The binder covers a patch of the ribonuclease P protein component from Bacteroidota, where a helix, neighbouring strands and a loop present hydrophobic side chains bordered by lysines and arginines.

Target sequence: MWIEKTIPIKMNKVSTLNRLKGKELIDALFRKGTVRRSKHLLLKVLEAKESETVLYVGVSVPKRNFKRAVDRNKIKRQLRIALKNAEENIPFSGACMLIYTGRKHPLTSELVEGVKELFGQSNSVD

Starting binder, a 66-residue minibinder: NNNEDNKIIAEVLLDLIEDITEELSEEIEKVEAKGRLTPKDRAKIIELIYIILVLIDAFEDAVEEQ

In silico complex, binder last:
Amino acid sequence: MWIEKTIPIKMNKVSTLNRLKGKELIDALFRKGTVRRSKHLLLKVLEAKESETVLYVGVSVPKRNFKRAVDRNKIKRQLRIALKNAEENIPFSGACMLIYTGRKHPLTSELVEGVKELFGQSNSVD
Amino acid sequence: NNNEDNKIIAEVLLDLIEDITEELSEEIEKVEAKGRLTPKDRAKIIELIYIILVLIDAFEDAVEEQ
């Protein structure tokens, strides 16, 4: 029981995903977070300093680009699928907001590739 | 580059403010329909208000940055 919860494997692998919530995390993310870009994605990210094991994630699709809520909700669902697909490759914990910046409906495979690119950038550029 | 990122972030923050405001309105309507304000209801409403305030602050920062 306690061994499985404390196994270094979870501490060596970044993060389970959880929903971004709470005013303190949202405040810190937007005030102190850094930006990463891929072709149609923007990621605002704040990395945790401590050995946290959770990445808190929000997804967003700008209303300016997609006026109908049904379209935004579809893309948000695709973003969450892409995040789940990339979960094994998340090298950090903390908080982030993943923003779809494209103006056309994406393929989920394109979003998966973009998310993996964003997670791979952080260690050298920012 | 950073200027365009800040514009996108500002747009997202406005969208979030609008969404949380709608959620707050729905919570108030729920409380009115019940005819009671429980401590749980009060805490949820206060949380939503504070999130809106945080988002407004972040929006101002995103707009004022270059």

The binder's first helix runs across the target's strand residues L42, S60 and I99 and reaches the loop bearing K63 and R64. Its second helix lies against the target helix that carries K23, I26, D27 and F30. Nothing here was measured in a laboratory: all structures are computed, and each outcome is judged from the predicted interface.

## Trial 1: I8R and E11Q

Both changes fall in the binder's first helix, where I8 rests against the target's L42 and T101, and E11 forms a salt bridge with the target's R64. The variant ranks far lower than the starting design, and no reliable placement on the target emerges. Adding a positive charge while removing a negative one probably suits this basic surface poorly, although the two effects cannot be separated.

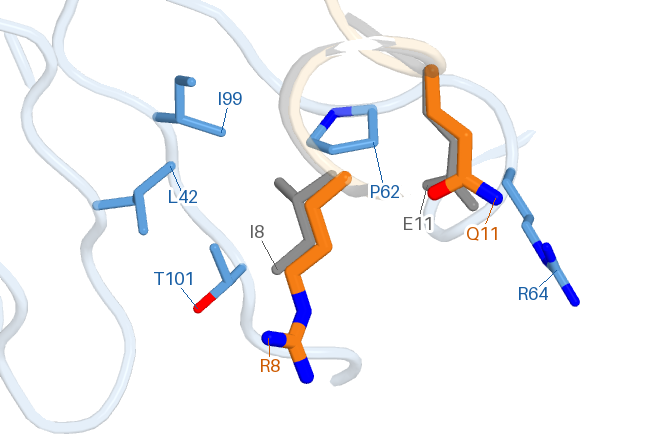
I8R and E11Q overlaid on the earlier pose near target L42, R64 and T101, with old side chains gray, new ones orange and target residues blue. The close-ups each come from a single predicted structure, whose polar contacts are dashed; the discussion ignores those that don't recur across predictions.

## Trial 2: I9N and E11N

Asparagine replaces both binder I9, which sits against the target's F30 and L42, and E11, the partner of R64. Predicted binding is far worse, and the binder's position becomes uncertain. A polar amide is likely a poor match for those hydrophobic neighbours, and a neutral side chain cannot keep the salt bridge. Either loss could be responsible.

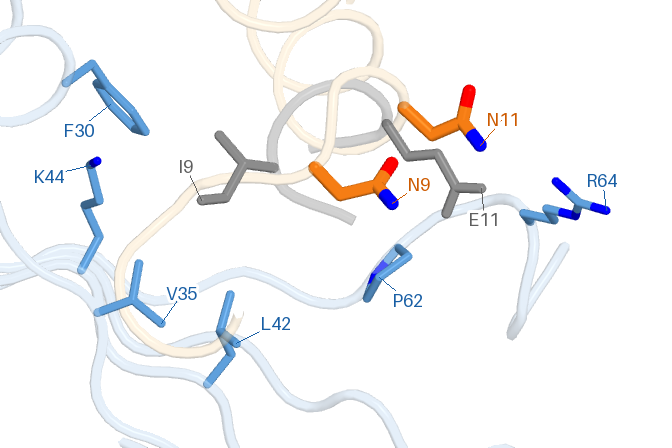
I9N and E11N overlaid on the earlier pose near target F30, L42 and R64.

## Trial 3: I9Q and E47D

Binder I9, the contact with F30 and L42, becomes glutamine, while E47 in the second helix, which only grazes the target's G22, becomes aspartate. This pair ranks far lower and yields no trustworthy complex. Both amides tried at position 9 accompany a large drop, suggesting a need for a hydrophobic residue, though neither is tested alone.

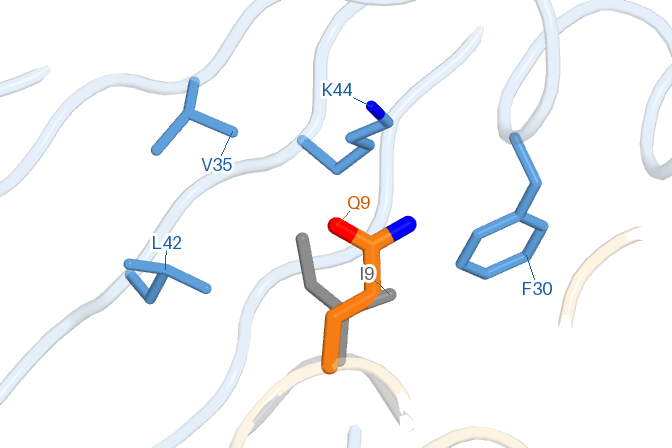
I9Q overlaid on the earlier pose near target F30, V35, L42 and K44.

## Trial 4: L13A and E47D

Here E47D, beside the target's G22, is combined with alanine in place of binder L13, which leans on the target's F30. The ranking is essentially unchanged, and the starting design remains the best design so far. A13 loses touch with the target, but D47 forms a salt bridge with K23, and binder I8 and L55 gain contacts with I99 and F30, respectively. These gains may offset the loss. That E47D is tolerated here also points toward I9Q as the problem in trial 3.

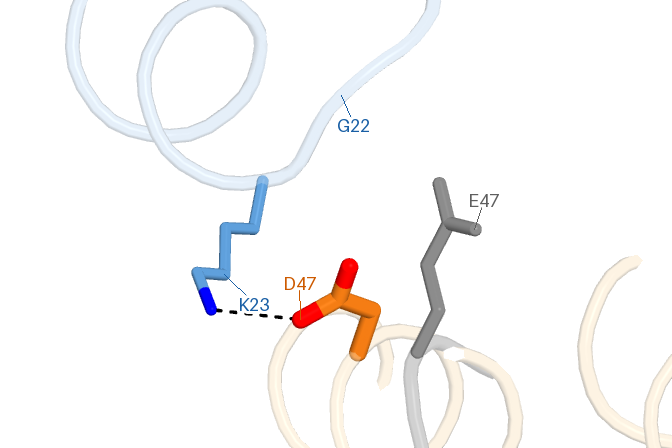
E47D beside target G22 and K23.

## Trial 5: D5N and K7R

Near the start of the first helix, binder D5 lies against the target's R37 and L42 and forms a salt bridge with R37, whereas K7 has no lasting contact. Together, D5N and K7R are predicted to boost binding, and both are carried forward. N5 hydrogen-bonds to R37, still meets both old neighbours and adds V35, while R7 makes no persistent contact. A neutral amide may sit more comfortably than a carboxylate beside V35 and L42, but a contribution from K7R cannot be excluded.

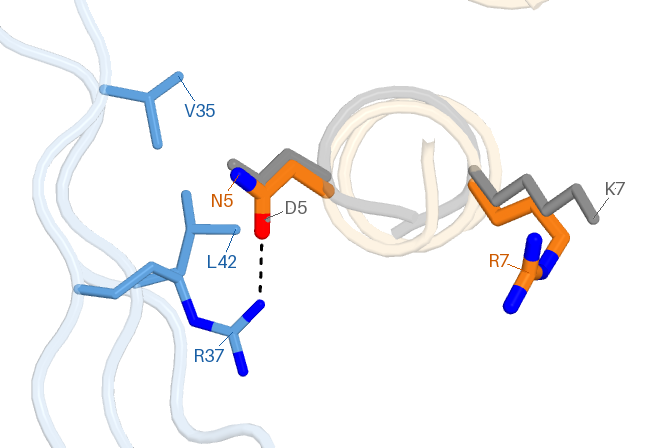
D5N and K7R, with target V35, R37 and L42.

## Trial 6: V12R and L13M

These changes affect adjacent binder residues: V12, nestled against the target's S60 and I99, and L13, against F30. The variant is predicted to bind far worse than the best design so far, with no dependable binding geometry. Methionine stays hydrophobic, so the long, charged arginine in a valine-sized space is the likelier cause, though this trial does not isolate it.

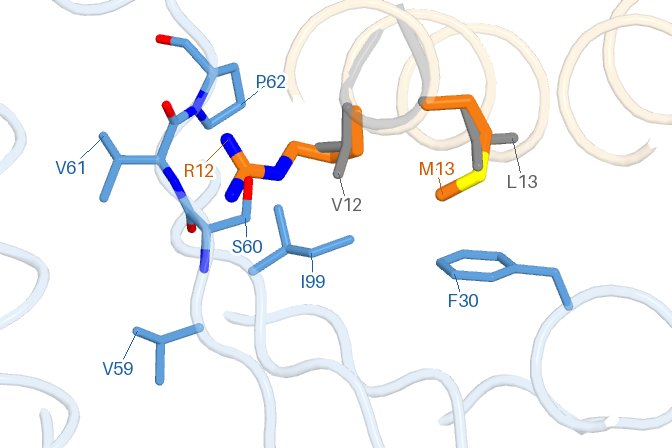
V12R and L13M overlaid on the earlier pose near target F30, S60 and I99.

## Trial 7: L55A

Binder L55, in the second helix, makes only glancing contact with the target's I26. Trimming it to alanine is predicted to diminish binding. A55 no longer reaches the target, and the contacts of binder I9 with L42 and A58 with F30 disappear. In their place, I9 meets K44 and binder D61 pairs with R31. The leucine may help hold the two helices in position over the hydrophobic patch.

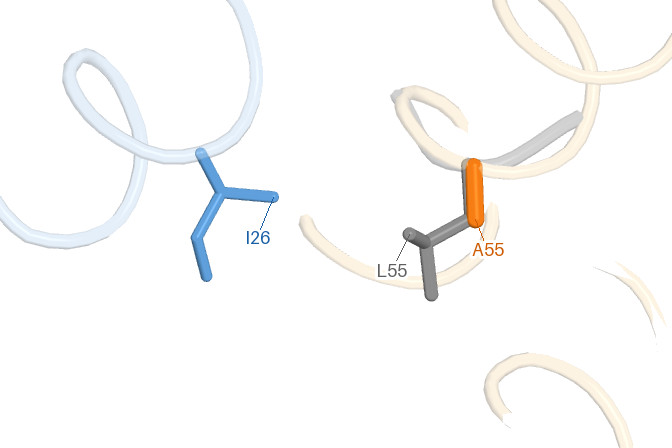
L55A beside target I26.

## Trial 8: E18K

This change reverses the charge of binder E18, which forms a salt bridge with K63 in the target's loop. The design ranks far lower, and the prediction no longer settles on a credible pose. Attraction to K63 presumably turns into repulsion. As this is a single change, it is direct evidence against lysine at this position.

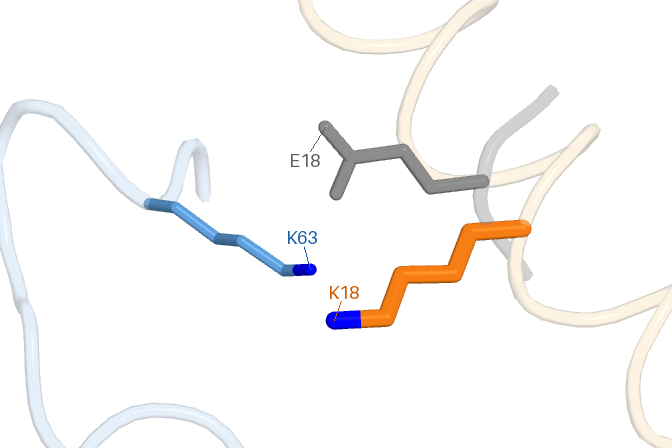
E18K beside target K63.

## Trial 9: I20K

Binder I20 belongs to the first helix and has no consistent contact with the target. With lysine there, the design is predicted to bind better and becomes the best design so far, now carrying D5N, K7R and I20K. K20 makes no regular contact either, so the interface does not explain the gain. An effect on the binder's own structure is possible.

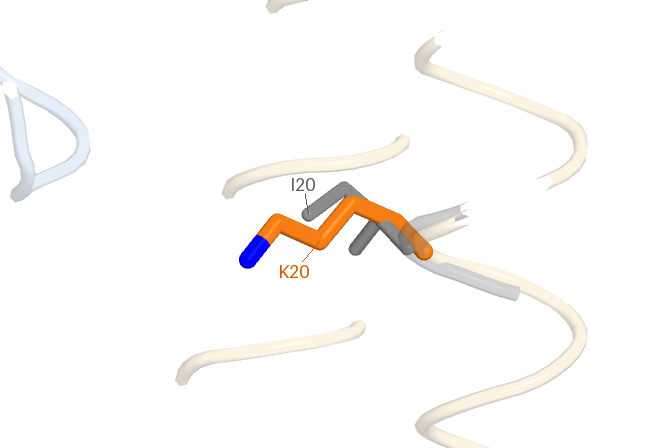
I20K, with no target residue near enough to draw.

## Trial 10: A62Y

Toward the end of the second helix, binder A62 makes no sustained contact with the target. A tyrosine here leaves predicted binding about level and is not kept. Y62 lies against the target's F30 and hydrogen-bonds to that residue's backbone and to K44, while binder D61 gains a salt bridge with R31. However, binder A58 loses its contact with F30, so the new interactions may simply replace an existing one.

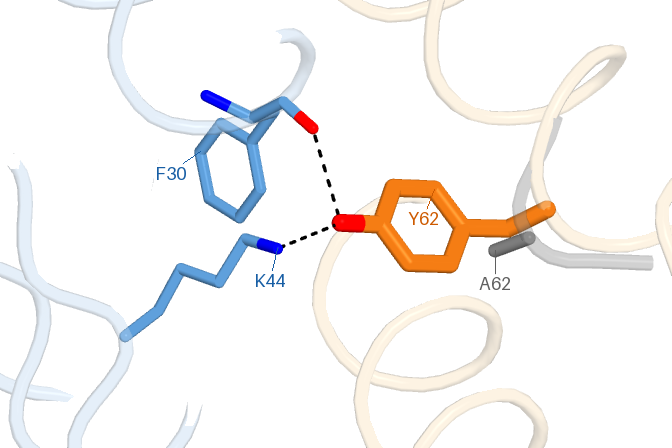
A62Y beside target F30 and K44.

## Trial 11: V54I and A58Q

Two small residues of the binder's second helix are enlarged: V54, which touches the target's I26 and D27, and A58, which touches F30. The result ranks lower than the best design so far. I54 contacts K23 and D27 but not I26, and Q58 hydrogen-bonds to D27 while lying against F30 and R31. Binder L16 gains contact with F30, but I9 loses L42. The extra bulk may shift the binder off its close hydrophobic fit, though neither change can be singled out.

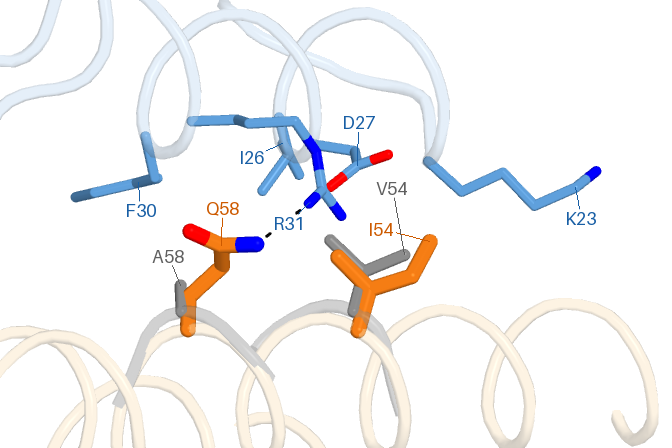
V54I and A58Q among target K23, I26, D27, F30 and R31.

## Trial 12: D19E

Binder D19, another salt-bridge partner of the target's K63, is lengthened to glutamate. The design ranks about the same, and the change is set aside. E19 gives up the bridge and just brushes the target's K76. This particular pairing appears dispensable, perhaps because the negative charge remains and binder E18 is still available to K63.

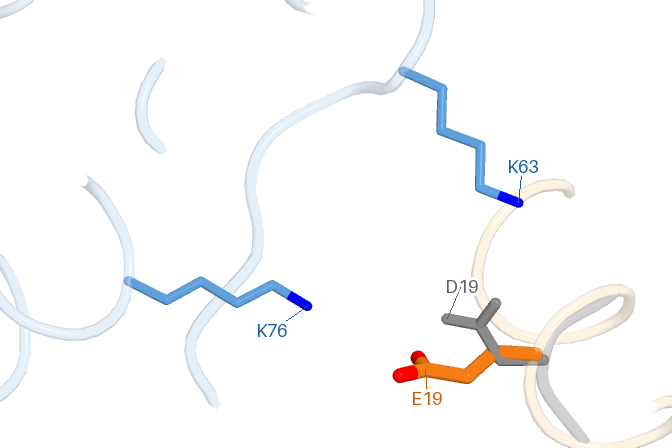
D19E with target K63 and K76.

## Trial 13: R7Y and L16G

In the best design so far, binder R7 lies close to the like-charged R64 of the target, and L16 lightly touches S60 and M97. Exchanging them for tyrosine and glycine is predicted to weaken binding. Neither new residue holds a contact with the target. Glycine removes hydrophobic bulk and tends to destabilize helices, which may outweigh any relief of charge repulsion, but the changes are not tested separately.

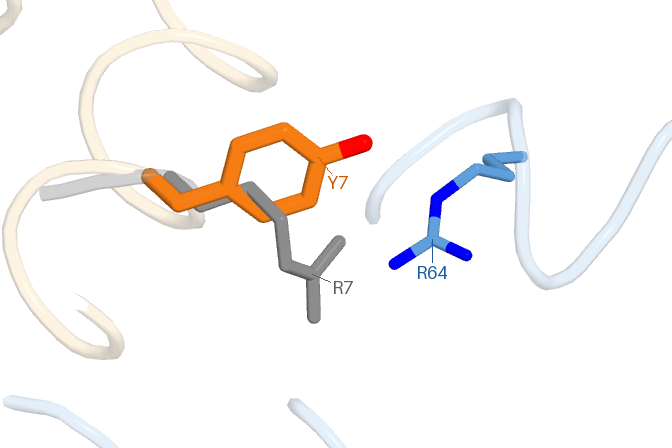
R7Y near target R64.

## Trial 14: V12R

Arginine now replaces binder V12, the contact with the target's S60 and I99, with no accompanying change. The variant ranks far lower. The binder adopts a different pose, in which R12 only skims the target's D27. Arginine apparently cannot be accommodated in the original site, and this change would be enough to account for trial 6.

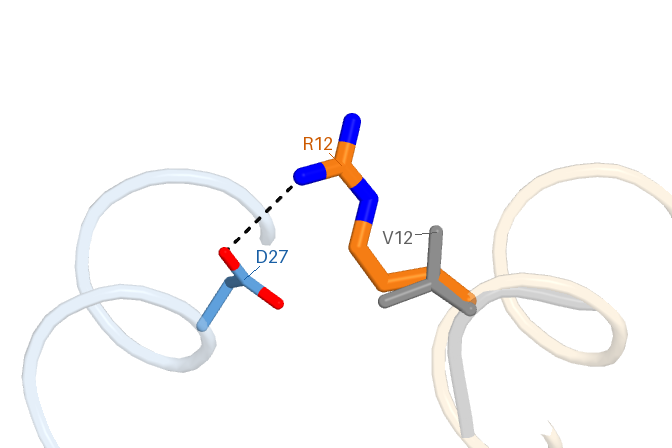
V12R near target D27, with the earlier binder overlaid on the variant's pose.

## Trial 15: K40E and Y50G

Both changes lie in the binder's second helix, where K40 has no stable contact with the target and Y50 rests on the target's K23. The pair ranks higher, and both changes join the best design so far. E40 also makes no lasting contact, and G50 retains only a faint one with K23, so the contacts offer no clear explanation. A more negative binder may suit this basic target, or removing the ring may let the helix settle better.

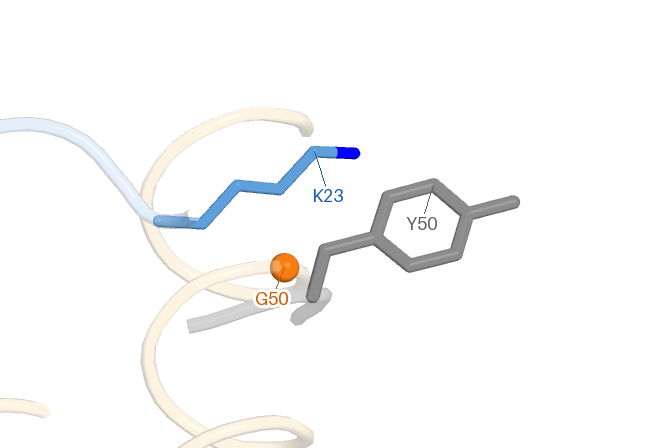
Y50G beside target K23.

## Trial 16: L13N

Binder L13, which leans on the target's F30, becomes asparagine. This variant is predicted to bind worse and is not retained. N13 still touches F30, and binder D61 gains a salt bridge with R31. Since alanine was tolerated here alongside E47D, the cost probably comes from placing a polar amide against the aromatic ring rather than from reduced size.

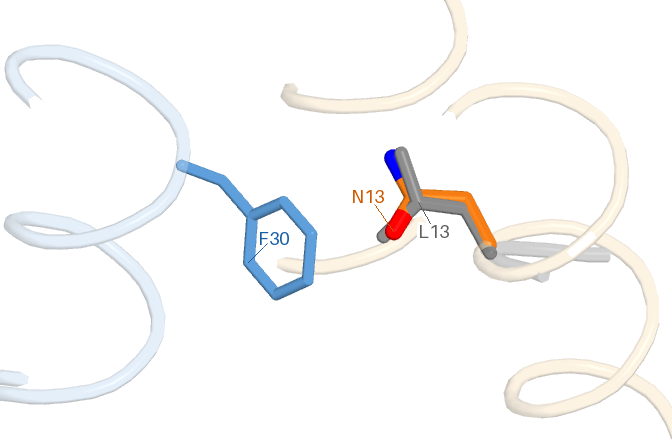
L13N beside target F30.

## What the predictions favor

The best design overall comes from trial 15 and carries D5N, K7R, I20K, K40E and Y50G. It ranks far higher than the starting design, and its interface is predicted with confidence.

Final binder: NNNENNRIIAEVLLDLIEDKTEELSEEIEKVEAKGRLTPEDRAKIIELIGIILVLIDAFEDAVEEQ

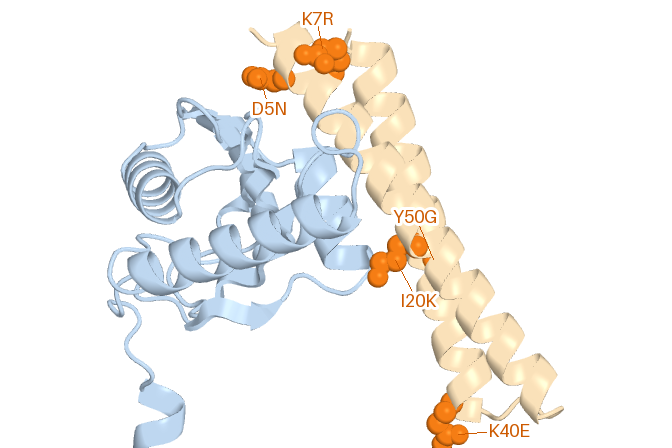
The final complex, with the target pale blue, the binder pale orange and side chains that differ from the start as orange spheres.

The predictions favor a hydrophobic centre on the binder's first helix: I8 against the target's L42 and T101, I9 against F30 and L42, a compact V12 against S60 and I99, and a nonpolar residue at position 13 beside F30. On the second helix, I51 meets K23, the small V54 and A58 fit against I26, D27 and F30, and L55 appears to support the arrangement. The tyrosine at position 50 is not required.

Around this centre, the modelled interface pairs binder E11 with the target's R64, and E18 and D19 with K63, whose backbone accepts or donates a hydrogen bond with D15. Position 19 tolerates either acidic residue, and a neutral N5 serves well beside R37.

The clearest changes to avoid are arginine at binder position 12, lysine at 18, asparagine at 13 and alanine at 55. Paired changes also argue against polar residues at 8 and 9, loss of the charge at 11, glycine at 16, and enlarging 54 and 58 together. Added hydrogen bonds and salt bridges bring no predicted gain in the variants that also give up hydrophobic contacts with F30 or L42.